Biochemist: The target is an acylphosphatase from Limosilactobacillus, and the binder is a nanobody, numbered sequentially along its chain.

Target sequence: MVNVQLTITGHVQGVGFRWGTLKLAQELGITGFVRNQADGTVYVEAQGSDKVVAAFIRRLAAGPTPYAIVDRIRQTAAPLADYDDRFTVRP

Starting nanobody: QVQLVESGGALVQPGGSLRLSCAASGFTGSIGAMRWYRQAPGKEREWVAYIVALIDYTSYEDSVKGRFTISRDDARNTVYLQMNSLKPEDTAVYYCAKNTLVDEFGTYYSWGQGTQVTVSS

Backbone model:
């Protein structure tokens, strides 16, 4: 089990990115959350097995929706957290 | 609403084998990620095995590695747990769980009712 914090830069707001991230998290069994940030980036916390989290990041980088363009993902390791076995969209 | 129905639990002698099934319905698309848990009398529910259809990934709790195999049948929306070399400590109610998309704001786990496995002489 690993937990990662992701900051995603690009054309990632207003393009269904958070919904695409939620759907991807459901398909992979990832817990955590996604939110828009005021600087135009998207922030994600993702918790799961090492291989599943790696797959999650790869698919986010490719764009979870057809209209998203991901320029960069900054990844930081984080302590394990309790997400109540959910992945959510936060305001 | 997602429904999960476990079956295949039985009384079996040590060293025996069983195959559990978890039939899933009430959703669209793939099975996503599904898990087996077990709960022995007086103990907390514990994770046993995990399958992620999208990347064809499986993982196991250490005490069952090499003895248990999780697999899937996408046409039947069913996940299996093949249990070999069963031991008395495998005695438990076995549950399947599925990570389910509730709405545009979140996911939750759906749980089955469980199936009893008893390993005894």
């Amino acid at each position: 089990m690993v937990n990662v914090q992701l900051t995603i830069t690009g054309h990632v707001q207003g393009v269904g990115f958070r919904w695409g991230t939620l759907k991807l998290a459901q398909e992979l069994g990832i817990t955590g959350f996604v939110r828009n940030q005021a600087d135009g980036t998207v922030y994600v916390e993702a918790q799961g097995s090492d291989k599943v989290v790696a797959a999650f990041i790869r698919r986010l980088a490719a764009g979870p929706t057809p209209y998203a363009i991901v320029d960069r993902i900054r990844q930081t390791a984080a302590p394990l957290a309790d997400y109540d076995d959910r992945f959510t969209v936060r305001p | 609403q997602v429904q999960l129905v476990e079956s295949g639990g039985a009384l079996v002698q040590p060293g025996g084998s069983l195959r559990l099934s978890c039939a899933a319905s009430g959703f669209t698309g793939s099975i996503g990620a599904m898990r087996w848990y077990r709960q022995a009398p007086g103990k907390e529910r514990e994770w046993v095995a995990y399958i992620v259809a999208l990347i064809d990934y499986t993982s196991y709790e250490d005490s069952v590695k090499g003895r248990f195999t999780i697999s899937r049948d996408d046409a039947r929306n069913t996940v299996y747990l093949q249990m070999n070399s069963l031991k008395p400590e495998d005695t438990a109610v076995y549950y399947c769980a599925k990570n389910t998309l509730v709405d545009e704001f979140g996911t939750y786990y759906s749980w089955g009712q469980g199936t009893q496995v008893t390993v005894s002489s």

Where do they meet?

Structural biologist: The site spans two target helices, around Gln26 and Val52, and a strand from Arg86 to Val89. The nanobody's CDR2 lies against the helices, while CDR3 follows the strand. All the structures and binding outcomes we discuss are computed, not measured.

Biochemist: How does binding shift, if at all, with T107S in the nanobody?

Structural biologist: It is predicted to shift downward. Thr107 in CDR3 rests against target Gln26 and hydrogen-bonds with Arg86 and Phe87. With serine, no reliable pose emerges. The hydroxyl survives, so I infer that threonine's methyl group helps seat this segment.

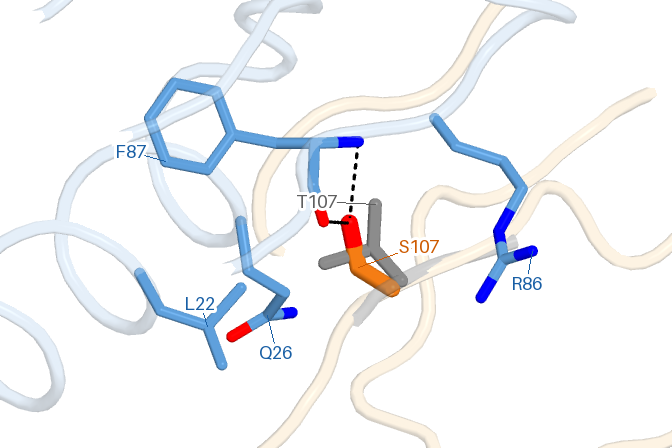
T107S near target Gln26, Arg86 and Phe87, with the old side chain gray, the new one orange and target residues blue. Dashes in these pictures mark polar contacts in a single prediction; the text follows the consensus of the predictions, so the two can differ.

Biochemist: Is binding enhanced in the F105Y and T107Q mutant?

Structural biologist: No, predicted binding is diminished. Phe105 in CDR3 pairs its backbone with target Val89, so both changes affect residues holding the strand. The mutant's placement is uncertain, and their effects can't be separated here.

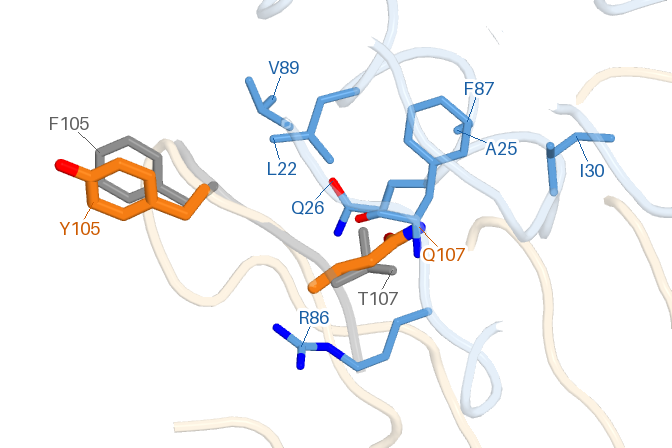
F105Y and T107Q beside target Gln26, Phe87 and Val89.

Biochemist: If we introduce Y57D, should we expect improvement?

Structural biologist: No, expect a steep decline. Tyr57 in CDR2 lies against target Lys51 and Val52, whereas the aspartate mutant has no dependable pose. A short carboxylate probably can't replace that broad ring, even near a lysine.

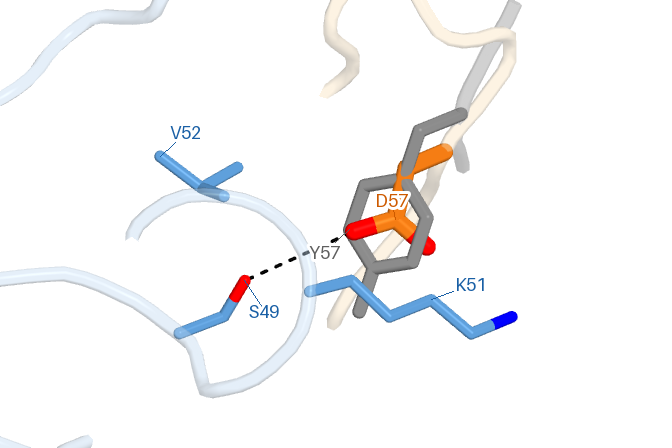
Y57D beside target Ser49, Lys51 and Val52.

Biochemist: What's your best estimate: does G106S strengthen, weaken or preserve binding?

Structural biologist: Strengthens it greatly, by this estimate, so this mutant replaces the starting design as the incumbent. Gly106 in CDR3 only grazes the target, while serine settles against target Thr88. Nanobody Arg35 trades its hydrogen bond to target Gly29 for a salt bridge with Asp85, and nanobody Asn99 gains packing against target Gln26. Serine may both add contact and restrain a flexible backbone.

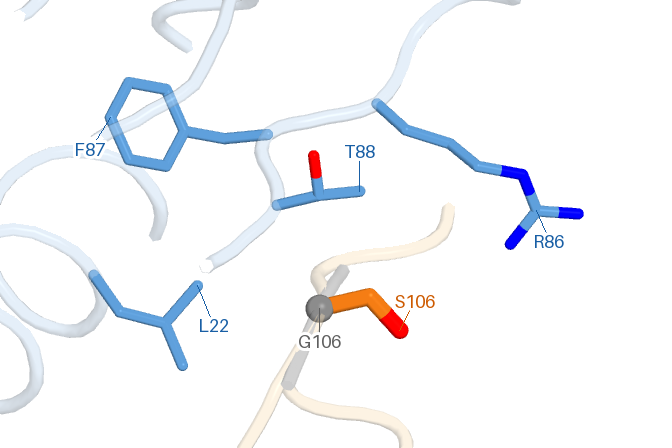
G106S beside target Arg86, Phe87 and Thr88.

Biochemist: How do A33V and Y50K affect the thermodynamic favourability of binding?

Structural biologist: It goes down in the prediction. In CDR1, Val33 presses against target Leu28 and Gly29, which alanine only brushes. In CDR2, Lys50 hydrogen-bonds to target Ser49, replacing tyrosine's bond to the Leu28 backbone. Nanobody Leu101 also reaches target Trp19, so the contacts don't readily explain the decline.

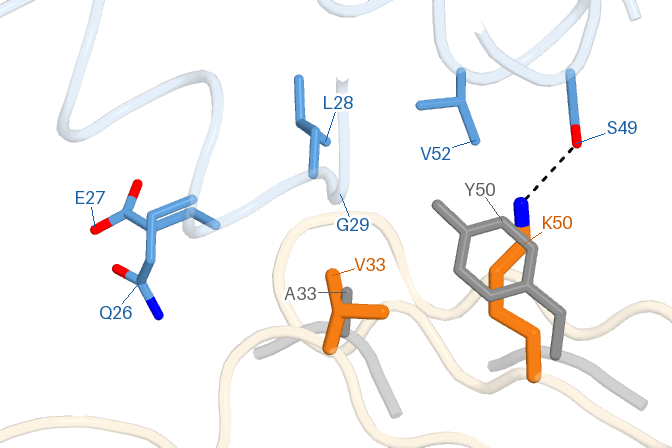
A33V and Y50K near target Leu28, Gly29 and Ser49.

Biochemist: Does binding shift with Y57S?

Structural biologist: It shifts downward, as modelled. The incumbent's Tyr57 covers target Ser49, Lys51 and Val52, a patch serine hardly reaches. Contacts appear elsewhere, including a salt bridge from nanobody Arg45 to target Asp85, but apparently don't make up for the ring.

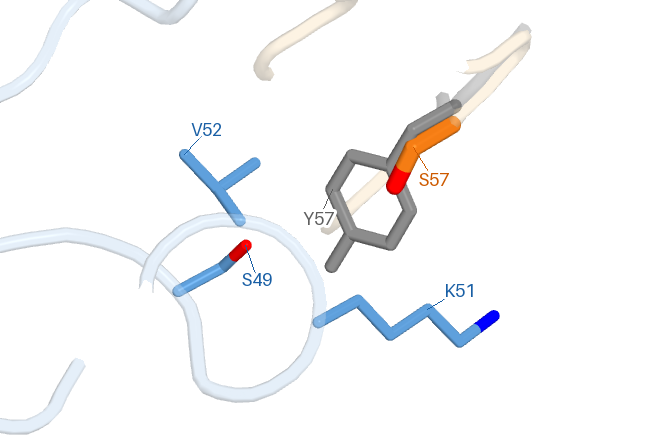
Y57S facing target Ser49, Lys51 and Val52.

Biochemist: Do F105Y and Y108G together enhance binding?

Structural biologist: Yes, predicted binding is greatly enhanced, and both join G106S in the incumbent. Tyr105 keeps its backbone bond and packing with target Val89 and adds Trp19. Further along CDR3, Gly108 gives up tyrosine's contact with target Arg86 and only skims Asp85. Nanobody Ala33 now pairs backbones with target Glu27 and touches Leu28, while nanobody Arg35 returns from target Asp85 to Gly29. This mutant alone can't tell us which change matters.

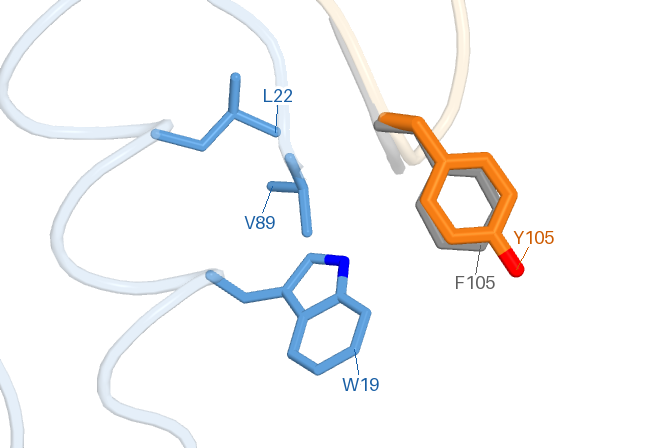
F105Y beside target Trp19, Leu22 and Val89.

Biochemist: Should we expect improvement from the reversal Y105F?

Structural biologist: No, expect no meaningful change, so Tyr105 stays. Phenylalanine loses target Trp19 but keeps both interactions with Val89, making the hydroxyl look dispensable. That points to Y108G as the source of the preceding gain, perhaps because glycine lets the nanobody settle closer to the helix.

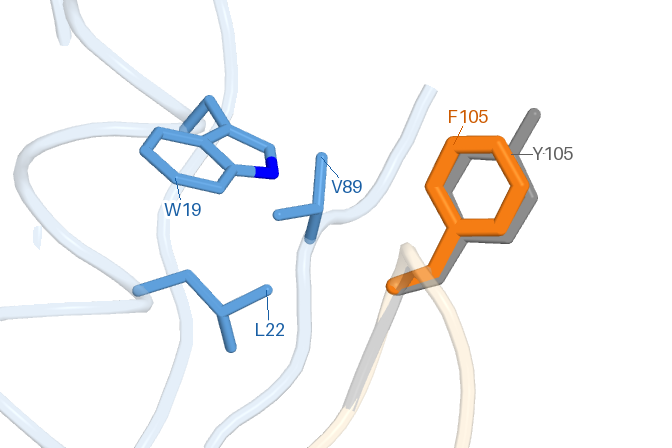
Y105F beside target Trp19, Leu22 and Val89.

Biochemist: Would you estimate that Y50A with T107K strengthens, weakens or preserves binding?

Structural biologist: Weakens it severely, by this estimate, leaving no trustworthy pose. Alanine can't supply Tyr50's hydrogen bond to target Leu28 or its reach to target Val52. Lysine puts a long, charged chain where Thr107 fits against target Gln26 and Phe87. Either could be responsible.

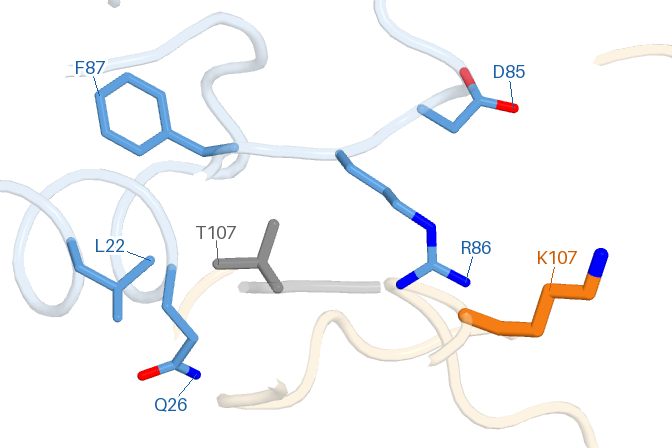
T107K laid onto the incumbent's pose, near target Gln26, Arg86 and Phe87.

Biochemist: What does G108K do to the favourability of binding?

Structural biologist: The computed favourability goes down sharply. Like glycine, lysine makes little direct contact, but nanobody Ala33 loses its packing against target Leu28, and nanobody Tyr50 against target Val52. I suspect an effect on loop shape, since glycine permits backbone angles that other residues resist. Nanobody Arg35 regains its salt bridge with target Asp85, so that bridge alone doesn't mark a better design.

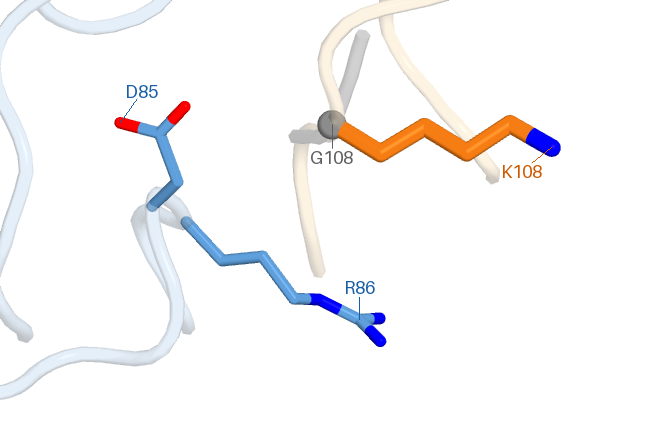
G108K beside target Asp85 and Arg86.

Biochemist: Which way, if either, does binding shift with Y57P and L101F?

Structural biologist: Far downward, in the prediction. Phe101 in CDR3 keeps leucine's contacts with target Leu22 and Gln26 and adds Lys23. However, Pro57 makes no lasting contact with tyrosine's patch, and nanobody Leu54 loses target Arg59. The earlier Tyr57 mutants make proline the likelier cause, though it isn't isolated.

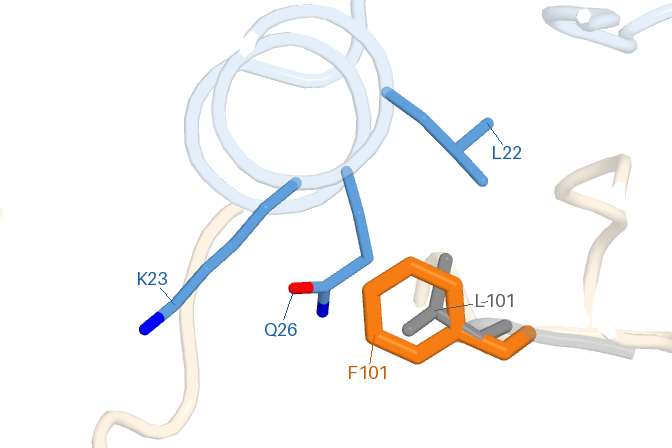
L101F beside target Leu22, Lys23 and Gln26.

Biochemist: Is binding enhanced by A33N with V52M?

Structural biologist: No, it is predicted to be much diminished. The nanobody's Ala33 and its own Val52, in CDR2, both touch target Leu28. Enlarging them may crowd that spot, but the mutant's pose is too uncertain to show it.

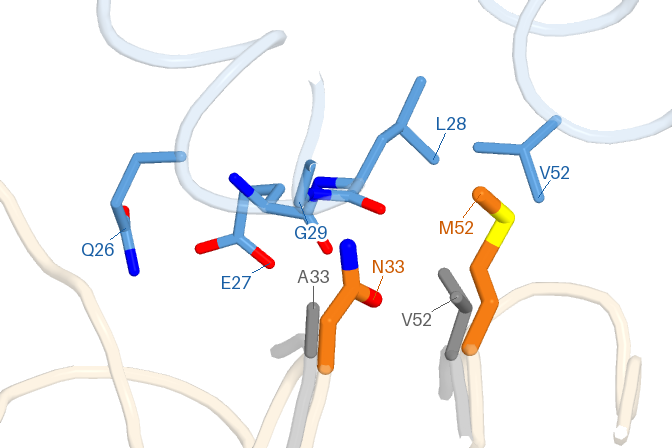
A33N and V52M laid onto the incumbent's pose, around target Glu27, Leu28 and Gly29.

Biochemist: If we pair A33N with N99R, should the binder improve?

Structural biologist: No, expect a large decline. Arg99 in CDR3 keeps the backbone bond to target Gln26 and adds bonds to the Ile30 and Asp85 backbones. Asn33 touches target Gly29 but loses alanine's hold on Glu27 and Leu28, and nanobody Tyr50 loses target Leu28 and Val52. Extra hydrogen bonds seem a poor exchange for that close fit.

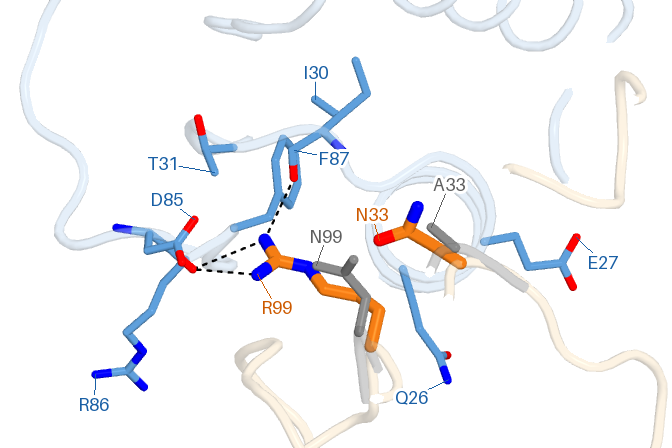
A33N and N99R near target Gln26, Glu27, Ile30 and Asp85.

Biochemist: What's your estimate for A33N with S106F: stronger, weaker or preserved binding?

Structural biologist: Much weaker, by this estimate, with no convincing pose. The incumbent has small residues at both places, Ala33 against target Leu28 and Ser106 against target Thr88. Every mutant carrying A33N fares badly, but each has a second change, so the blame remains uncertain.

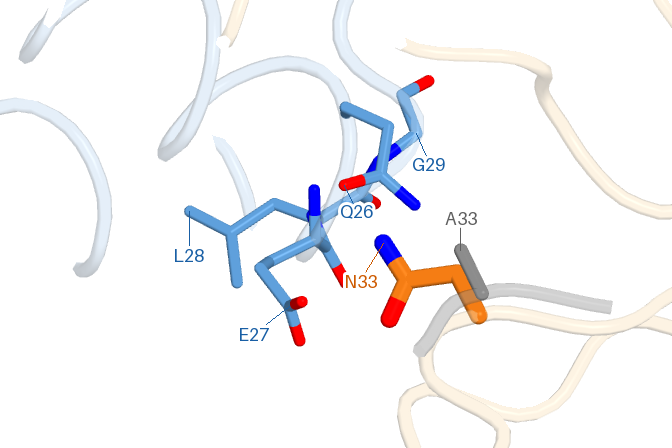
A33N laid onto the incumbent's pose, beside target Glu27, Leu28 and Gly29.

Biochemist: How is thermodynamic favourability affected by E104P with Y105F?

Structural biologist: It drops steeply in the model, and the pose is unresolved. Glu104 in CDR3 hydrogen-bonds through its backbone to target Trp19. Since Y105F alone makes little difference, proline is the likely cause, perhaps by distorting the backbone where it approaches the target's strand.

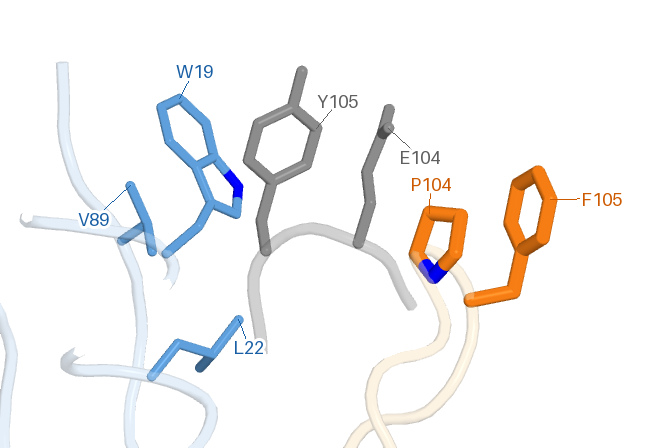
E104P and Y105F laid onto the incumbent's pose, near target Trp19, Leu22 and Val89.

Biochemist: Can you tell me how binding shifts with Y50F and S106R?

Structural biologist: Predicted binding doesn't shift appreciably, and the incumbent stays. Phe50 lacks the hydroxyl that bonds to target Leu28 and makes only glancing contact. Arg106 still lies against target Thr88, despite the like charge of Arg86 nearby. Both changes look tolerable, unless their effects cancel.

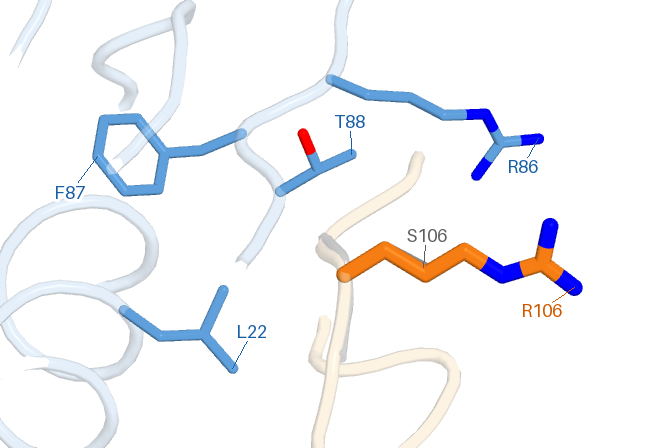
S106R beside target Arg86, Phe87 and Thr88.

Biochemist: Do L54F and G108I enhance binding?

Structural biologist: No, modelled binding is greatly diminished, and the mutant can't be placed reliably. Leu54 in CDR2 fits against target Leu28 and Arg59, where a rigid ring may sit poorly. Isoleucine restricts the backbone at Gly108, which scarcely meets target Asp85. That echoes G108K, though either change could contribute.

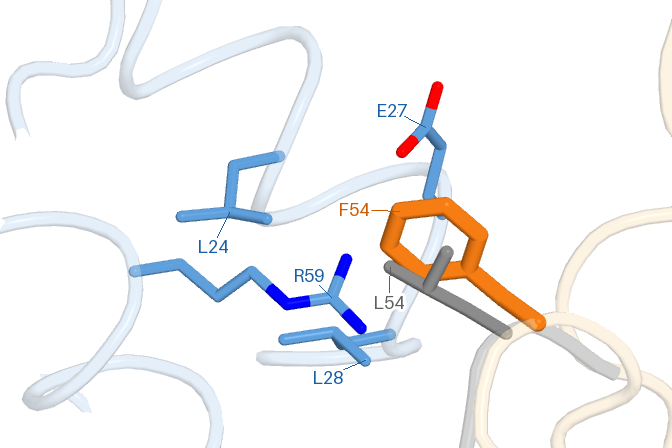
L54F near target Leu24, Leu28 and Arg59.

Biochemist: Which design comes out best overall?

Structural biologist: The one carrying F105Y, G106S and Y108G. It is predicted to bind far better than the starting nanobody, with a confidently modelled interface.

Final sequence: QVQLVESGGALVQPGGSLRLSCAASGFTGSIGAMRWYRQAPGKEREWVAYIVALIDYTSYEDSVKGRFTISRDDARNTVYLQMNSLKPEDTAVYYCAKNTLVDEYSTGYSWGQGTQVTVSS

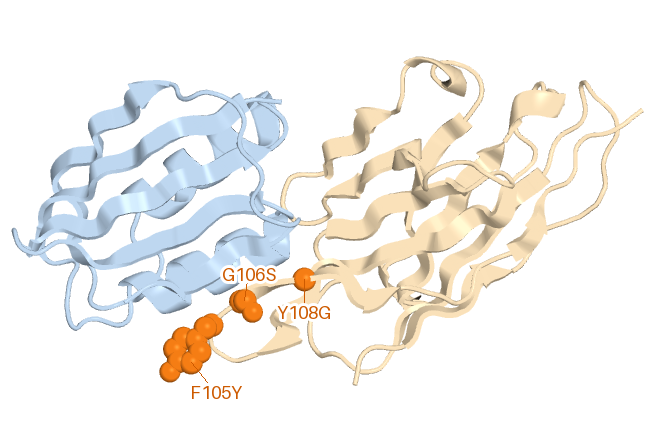
The final complex, with the target pale blue, the nanobody pale orange and the changed side chains as orange spheres.

Biochemist: So what does this target want from a binder?

Structural biologist: The predictions favour a CDR3 that pairs its backbone with the target's strand at Phe87 and Val89. On the nanobody, that goes with threonine at 107, either tyrosine or phenylalanine at 105, and a side chain such as serine at 106 to reach target Thr88. Glycine is preferred at 108, apparently for the fit it allows elsewhere.

Against the helices, they favour the ring of nanobody Tyr57 over target Lys51 and Val52. They also favour keeping the nanobody's small Ala33 and aliphatic Val52 and Leu54 around target Leu28, although that evidence comes from paired changes.

They argue against short polar residues at nanobody position 57, bulk at 108 and proline at 104, and against gaining new contacts at the expense of the close fit around target Leu28.